Mutating a minibinder against the Escherichia coli repressor of dicB

The surface that the binder covers is a patch of helices and adjoining loops on the Escherichia coli repressor protein of division inhibition gene dicB. It mixes positively charged side chains with small polar and hydrophobic ones. All structures here are modeled, so every effect on binding is a prediction and not a measurement.

The target sequence is: MLKTDALLYFGSKTKLAQAAGIRLASLYSWKGDLVPEGRAMRLQEASGGELQYDPKVYDEYRKTKRAGRLNNENHS

The starting minibinder, 72 residues long, is: SDRETATKMFKDMVSELLRESPKTAEKYFLELRNLLLAFLNGKISFDEFMYRADAVHEKAQKEVAAEKAANQ

Here is the predicted structure of the unmutated complex.
């Protein structure tokens, strides 16, 4: 579940945070392009199924992130 | 950065309140702005800003909901 898709559906960061069952401040700590996997099911329910949780999306994201770290020569 | 995050959070909170209730936005603007300035000036931590701004914004959202119920 992309953060951009979830934000677009709920229309504001306040509404997204409410739907995810978190404080608005916690939303600003979200890293990367995906909604945290632990929140995706709640957002699917709050969107009436319009937003979809797919575990394969998170599995692929984790594989790509590990591969990028191994191949990344930039010091961060 | 924490400074960029705090500033963005403040702007988003004010913008959302303005769209929903200009009266409530005006009522809480200075409190939210003073919290941001306190963080930016090193008077409070980033975590303290986040906690206190969140609490103020929650109170403001409850007042917006009460205003809308009273106005039908």
């Amino acid at each position: 579940m992309l953060k951009t898709d979830a934000l677009l559906y709920f229309g504001s960061k306040t509404k997204l945070a409410q739907a995810a069952g978190i404080r608005l401040a916690s939303l600003y700590s979200w890293k990367g392009d995906l909604v945290p996997e632990g929140r995706a099911m709640r957002l699917q329910e709050a969107s009436g199924g319009e937003l979809q949780y797919d575990p394969k999306v998170y599995d692929e994201y984790r594989k790509t992130k590990r591969a990028g770290r191994l191949n990344n020569e930039n010091h961060s | 950065s924490d400074r960029e995050t705090a500033t963005k959070m403040f702007k988003d909170m004010v913008s959302e309140l303005l769209r929903e209730s200009p009266k409530t936005a005006e009522k809480y603007f200075l409190e939210l702005r003073n919290l941001l300035l306190a963080f930016l000036n090193g008077k409070i931590s980033f975590d303290e800003f986040m906690y206190r701004a969140d609490a103020v914004h929650e109170k403001a959202q409850k007042e917006v909901a009460a205003e809308k119920a009273a106005n039908q």

Target residues K13, T14, K15, L24, A25 and Y28 lie in helices, and G11, S12 and R23 in loops. In each trial, a script mutates the best binder so far, called the baseline, and only mutations from a trial that scores above it are carried forward. The starting binder has no reliable placement on the target, so its residues have no contacts to report.

Trial 1 makes M9V+D54W, shortening a hydrophobic side chain in binder helix 1 and replacing an acid in helix 3 with a bulky ring. The pair scores below the baseline. Placement remains uncertain, so contacts cannot explain the drop.

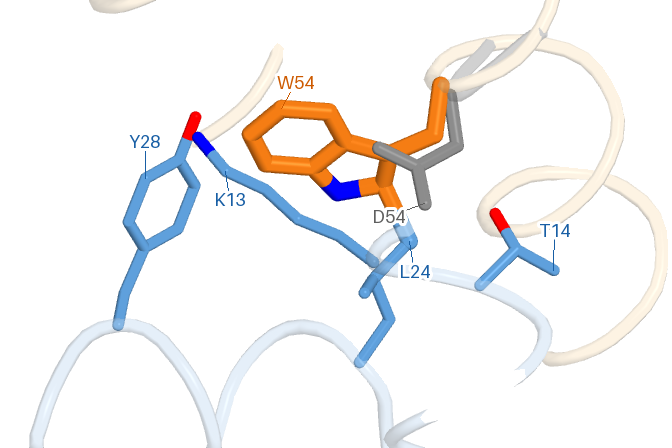
D54W is shown with target K13, T14, L24 and Y28, the old binder overlaid on the new pose, with the old side chain gray, the new one orange and target residues blue. These views use one predicted model apiece and draw its polar contacts as dashes; the description keeps to bonds found in a majority of the models.

Trial 2, E16H+D54E, removes an acid from helix 1 and lengthens one in helix 3. Computed binding goes down, and the binder still has no dependable pose.

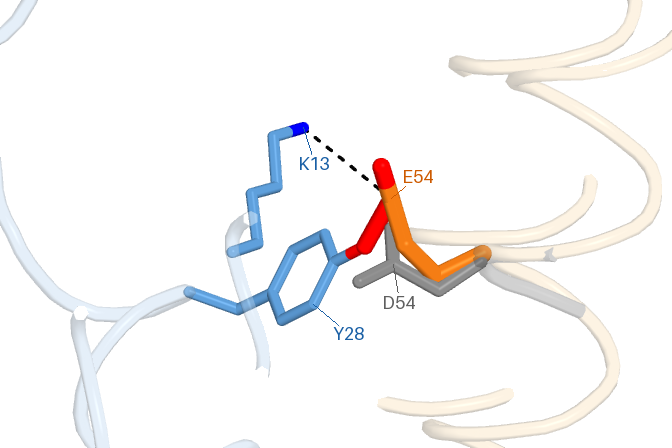
D54E is shown with target K13 and Y28, the old binder overlaid on the new pose.

Trial 3, K8Y+M50I, trades a positive charge in helix 1 for a ring and puts a branched side chain in helix 3. This is predicted to be deleterious, again without an interpretable interface.

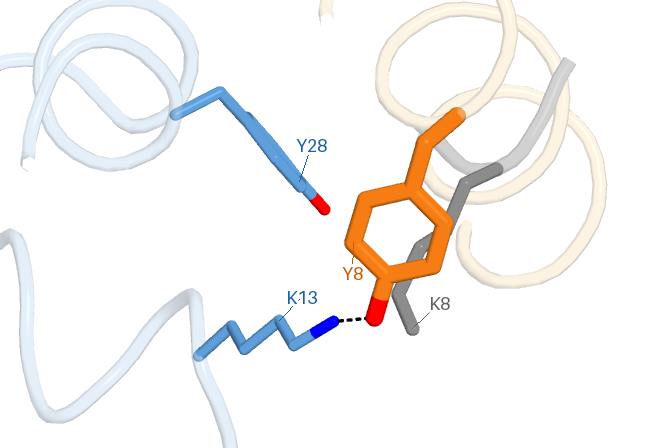
K8Y is shown with target K13 and Y28.

Trial 4 places neighboring aromatics in helix 1 with D12F+M13Y. Predicted binding is reduced. The added rings do not settle where the binder sits.

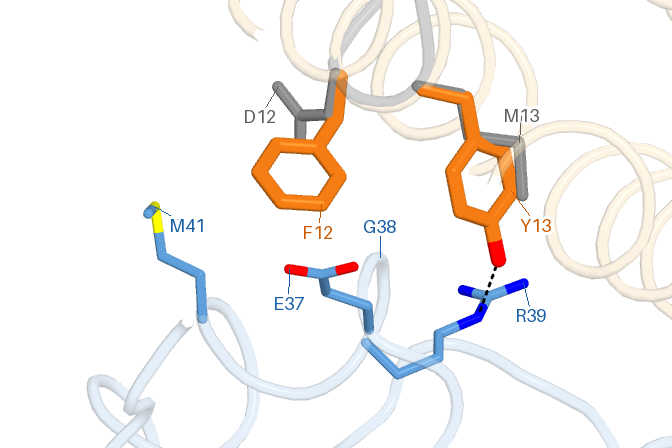
D12F+M13Y is shown with target E37, G38, R39 and M41, the old binder overlaid on the new pose.

Trial 5, D54E+H57F, combines a longer acid with a nonpolar ring in helix 3. The pair is predicted to be neutral. The pose stays unresolved, and the starting design remains the baseline.

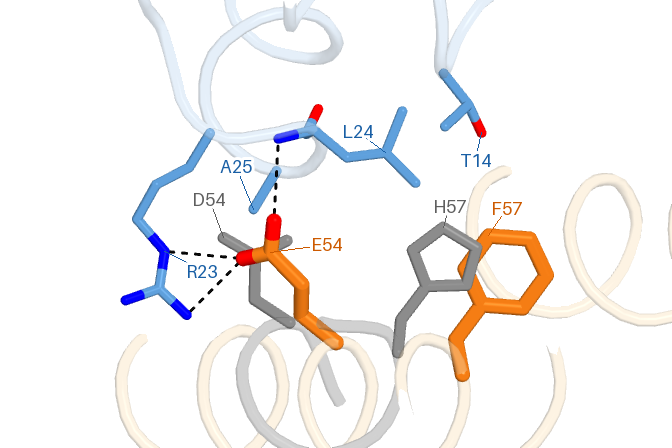
D54E+H57F is shown with target T14, R23, L24 and A25.

Trial 6, A55L+H57N, gives helix 3 a larger hydrophobic side chain and a small amide. It scores above the baseline, and both mutations are kept. The binder now has a defined pose, in which N57 hydrogen-bonds to target T14 and L55 grazes target R23. The hydrogen bond plausibly helps position the helix, although neither mutation is tested alone.

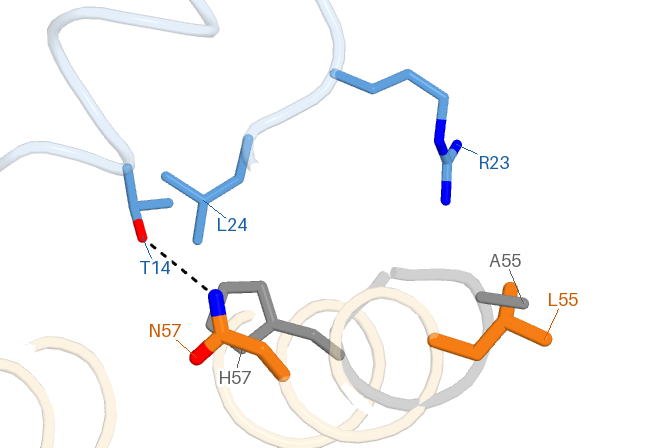
A55L+H57N is shown with target T14, R23 and L24.

Trial 7 makes K59I+Q61Y in helix 3, where K59 has no persistent target contact and Q61 rests against target T14. Computed binding goes up sharply, and the pair joins the baseline. I59 also stays out of steady contact, while Y61 lies against T14. Elsewhere, binder M50 gains contact with target Y28, and binder D54 with target A25. The broad ring may seat the helix better, but isoleucine could also contribute through the binder's own fold.

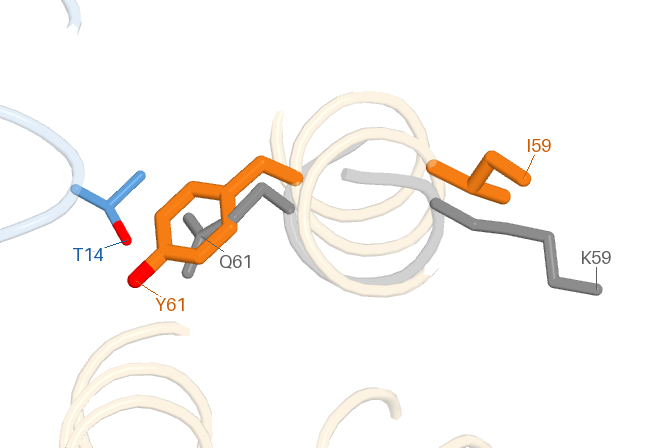
K59I+Q61Y is shown with target T14.

Trial 8 is E16W+E58D. In helix 1, E16 lies against target S12 and K13 and hydrogen-bonds to the K13 and T14 backbone and the T14 side chain. In helix 3, E58 forms a salt bridge with target R23. The variant scores far below the baseline. D58 keeps that bridge, but W16 touches S12 and T14 without hydrogen bonds. Despite some new packing elsewhere, binder E20 loses its salt bridge to target K15, and binder Y61 shifts from target T14 to Q18. Tryptophan probably cannot replace a carboxylate that accepts several hydrogen bonds.

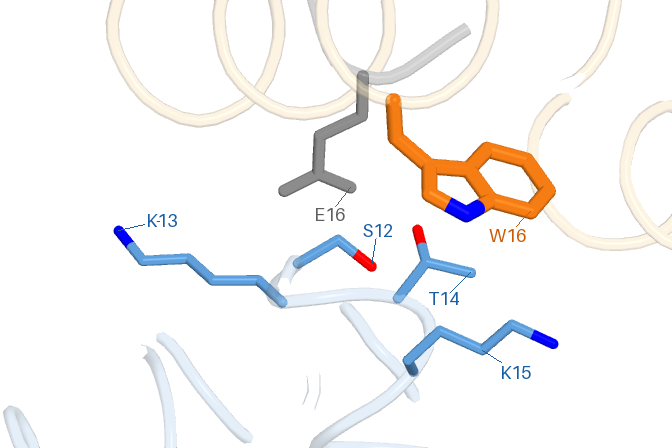
E16W is shown with target S12, K13, T14 and K15.

Trial 9 makes M50F+D54Q in helix 3. M50 contacts target A25 and Y28, while D54 sits against target R23 and A25 and pairs with the arginine's charge. Predicted binding is greatly reduced, and the pose becomes unreliable. Losing the salt bridge, substituting a rigid ring for flexible methionine, or both could be responsible.

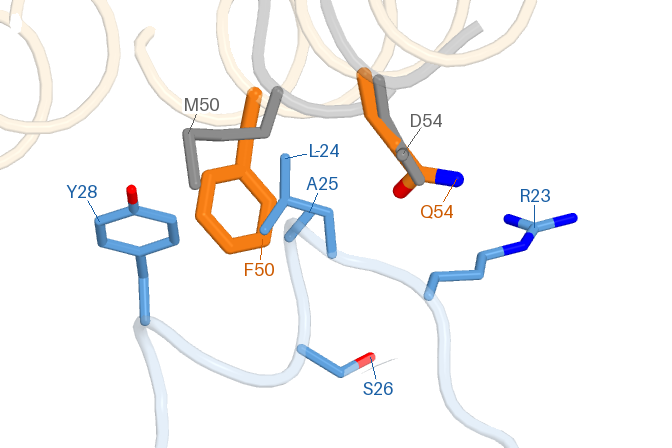
M50F+D54Q is shown with target R23, L24, A25, S26 and Y28.

Trial 10, E16L+N57H, changes two residues that hydrogen-bond to target T14, restoring the original histidine at position 57. The pair is predicted to be strongly deleterious. The binder can no longer be placed with confidence, which suggests that polar contacts around T14 help anchor it.

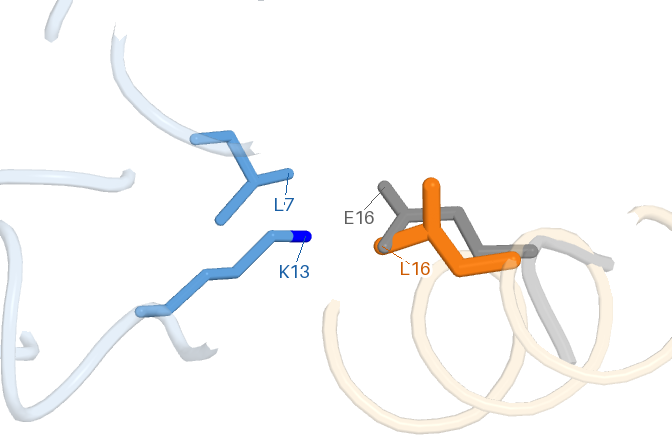
E16L is shown with target L7 and K13, the old binder overlaid on the new pose.

Trial 11, N57D+Y61M, replaces both the amide bonded to target T14 and the ring resting on it. Computed binding goes down steeply, leaving no trustworthy pose. Aspartate is about the size of asparagine, but its charged side chain cannot donate a hydrogen bond, and methionine lacks tyrosine's flat face. Either difference could matter.

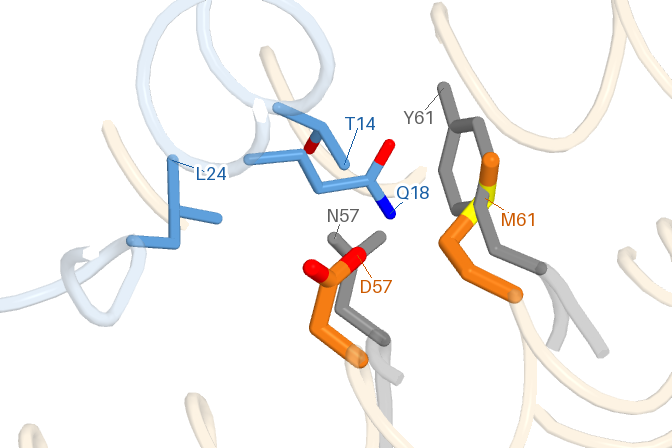
N57D+Y61M is shown with target T14, Q18 and L24.

Trial 12 is K8Q+D54E. Binder K8 sits near the like charge of target K13, and D54 bridges to target R23 and touches A25. The result scores below the baseline. Q8 brushes target Y28, while E54 keeps the bridge and hydrogen-bonds to the backbone of target L24 and A25. However, binder M9 loses contact with L24, and binder M50 with Y28. The longer acid may make its bonds at the expense of nearby packing.

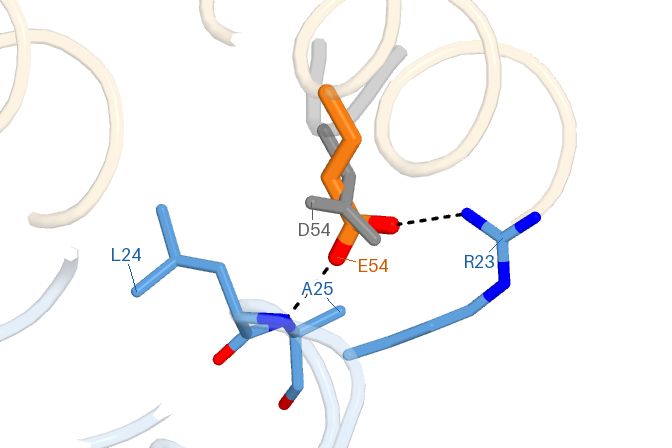
D54E is shown with target R23, L24 and A25.

Trial 13, T5E+Y61M, alters a helix 1 contact with target Y28 and the helix 3 contact with target T14. Predicted binding is much reduced. E5 still meets Y28, but M61 only skims T14. Binder E16 shifts from target K13 toward S12 and T14, and binder M9 leaves target L24. Both trials containing Y61M fare badly, suggesting that the ring matters, though neither isolates it.

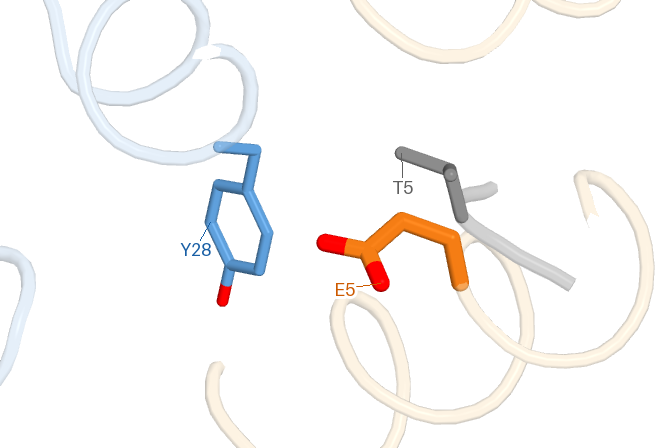
T5E is shown with target Y28.

Trial 14 makes K8E+M9F in helix 1, where K8 is close to target K13 and M9 nestles against target L24, A25 and Y28. Predicted binding is essentially unchanged, so the baseline stays. E8 forms a salt bridge with K13 and touches Y28. F9 keeps methionine's partners, but binder M13 loses contact with L24. A better charge match may be offset by poorer packing.

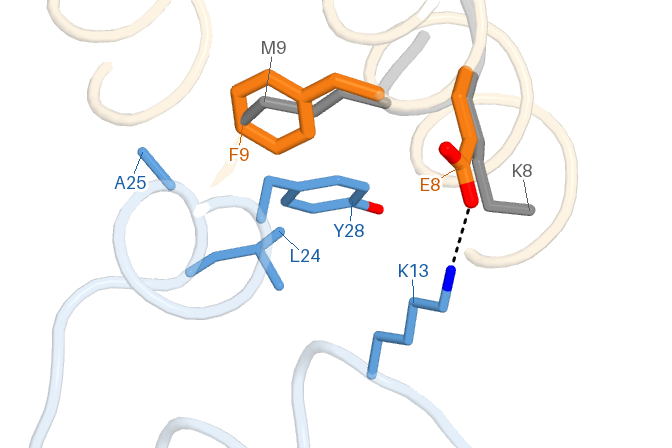
K8E+M9F is shown with target K13, L24, A25 and Y28.

Trial 15 is R33L+L55K. R33, in helix 2, makes no lasting target contact, and L55 lightly touches target R23. This pair scores far below the baseline. K55 puts a positive charge beside R23. Binder Y51 gains contact with that arginine, but E16 loses its bond to the target T14 backbone and D54 its packing against target A25. Repulsion is a likely cause, though R33L could also disturb the fold.

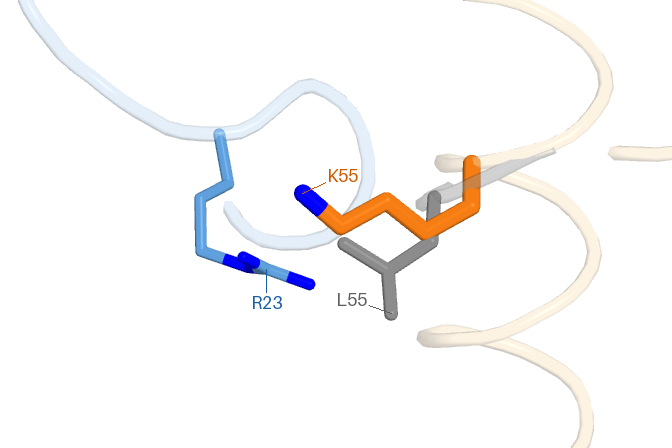
L55K is shown with target R23.

Trial 16, K8E+F46H, reverses the charge near target K13 and replaces a helix 3 phenylalanine that has no stable target contact. The pair is predicted to be beneficial and enters the baseline. E8 again bridges to K13 and rests against target Y28, while H46 makes no steady contact. Turning repulsion into attraction is the simplest explanation, with M9F perhaps masking the benefit in trial 14, but an indirect contribution from H46 remains possible.

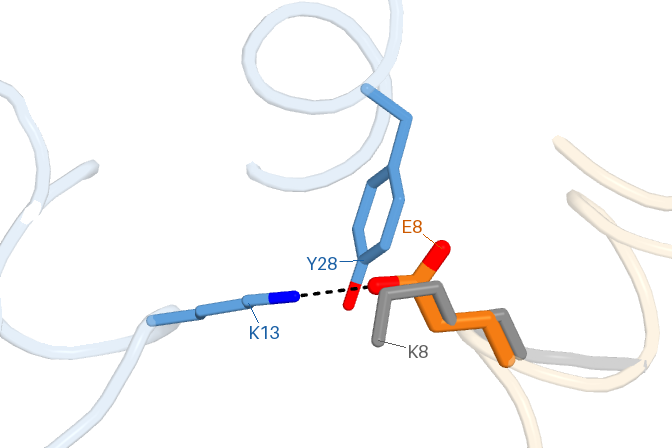
K8E is shown with target K13 and Y28.

Trial 17, T5Q+Y61W, enlarges the residues lying against target Y28 and T14, respectively. Computed binding goes down by a wide margin. Both keep those contacts, with Q5 adding a hydrogen bond to the Y28 backbone and W61 reaching target K15. Yet binder E20 loses its bridge to K15, M9 its contact with target A25, and M50 its contact with Y28. The larger side chains appear to disrupt more than they add.

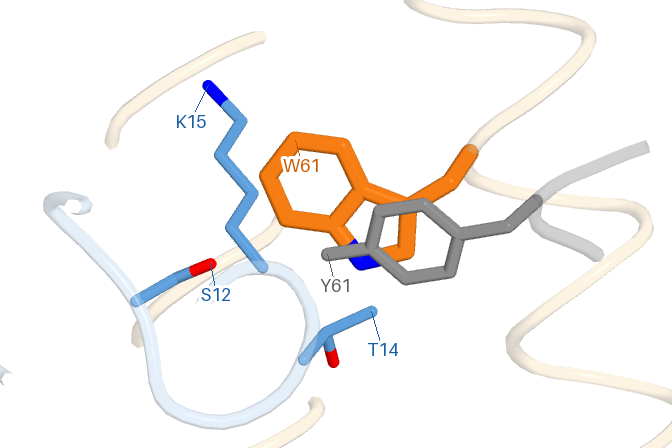
Y61W is shown with target S12, T14 and K15.

Trial 18 is D54W+N57Y. In the current baseline, D54 bridges to target R23 and hydrogen-bonds to the backbone of target L24 and A25, while N57 bonds to target T14. The mutations are predicted to be highly deleterious, and no reliable pose remains. Bulky rings probably cannot reproduce the close polar contacts of these short side chains.

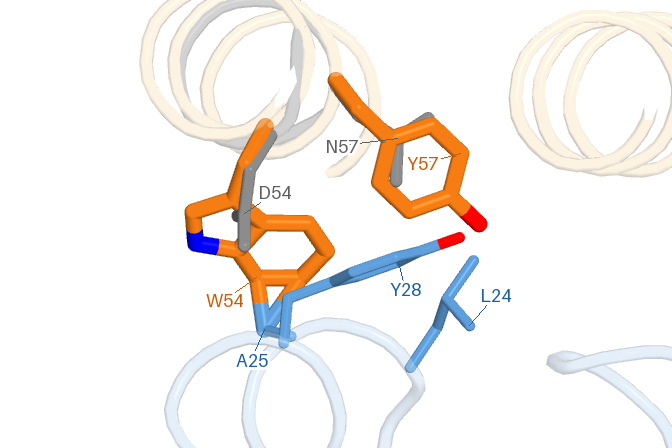
D54W+N57Y is shown with target L24, A25 and Y28, the old binder overlaid on the new pose.

Trial 19, D2E+L55K, changes a helix 1 acid with no regular target contact and the leucine at the edge of target R23. Predicted binding is reduced. E2 stays off the interface, and K55 again sits near R23. Binder D54 loses its backbone bonds to target L24 and A25. Binder R19 gains a bond to the target G11 backbone, while binder K68 approaches the like charge of target K15. As in trial 15, lysine at position 55 seems to unsettle the neighboring D54.

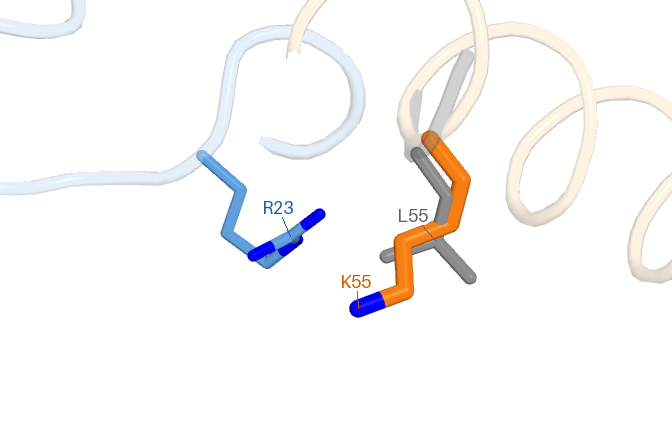
L55K is shown with target R23.

The best design comes from trial 16 and carries K8E+F46H+A55L+H57N+K59I+Q61Y. It scores far above the start and has a confidently predicted interface.

Its sequence is: SDRETATEMFKDMVSELLRESPKTAEKYFLELRNLLLAFLNGKISHDEFMYRADLVNEIAYKEVAAEKAANQ

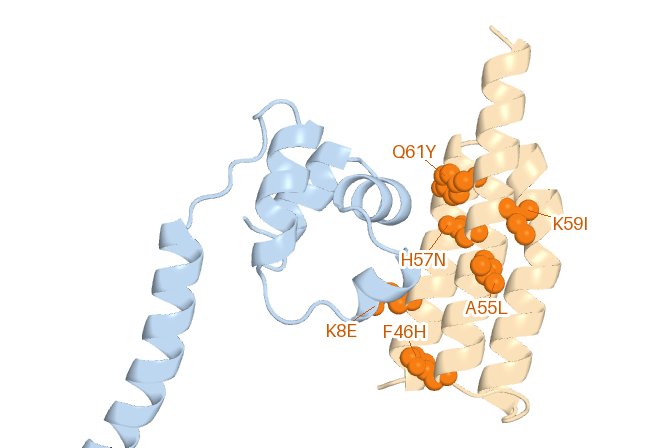
The final complex is shown with the target pale blue, the binder pale orange and side chains that differ from the start as orange spheres.

The predictions favor a binder whose helices 1 and 3 meet the target's positive charges with acids: E8 and D12 for target K13, E20 for K15, and D54 and E58 for R23. They also favor closely fitted hydrogen bonds, from binder E16 to the target K13 and T14 backbone, from the short acid D54 to the L24 and A25 backbone, and from the small amide N57 to T14. Binder Y61 covers T14, while T5 and the flexible methionines M9, M13 and M50 share the hydrophobic patch of target L24, A25 and Y28.

Because the mutations come in pairs, these preferences are inferences. The predictions disfavor a positive charge at binder position 55, hydrophobic replacements for E16, bulky rings in place of D54 and N57, and methionine or tryptophan in place of Y61. They favor keeping the existing packing and salt bridges intact over adding contacts that displace them.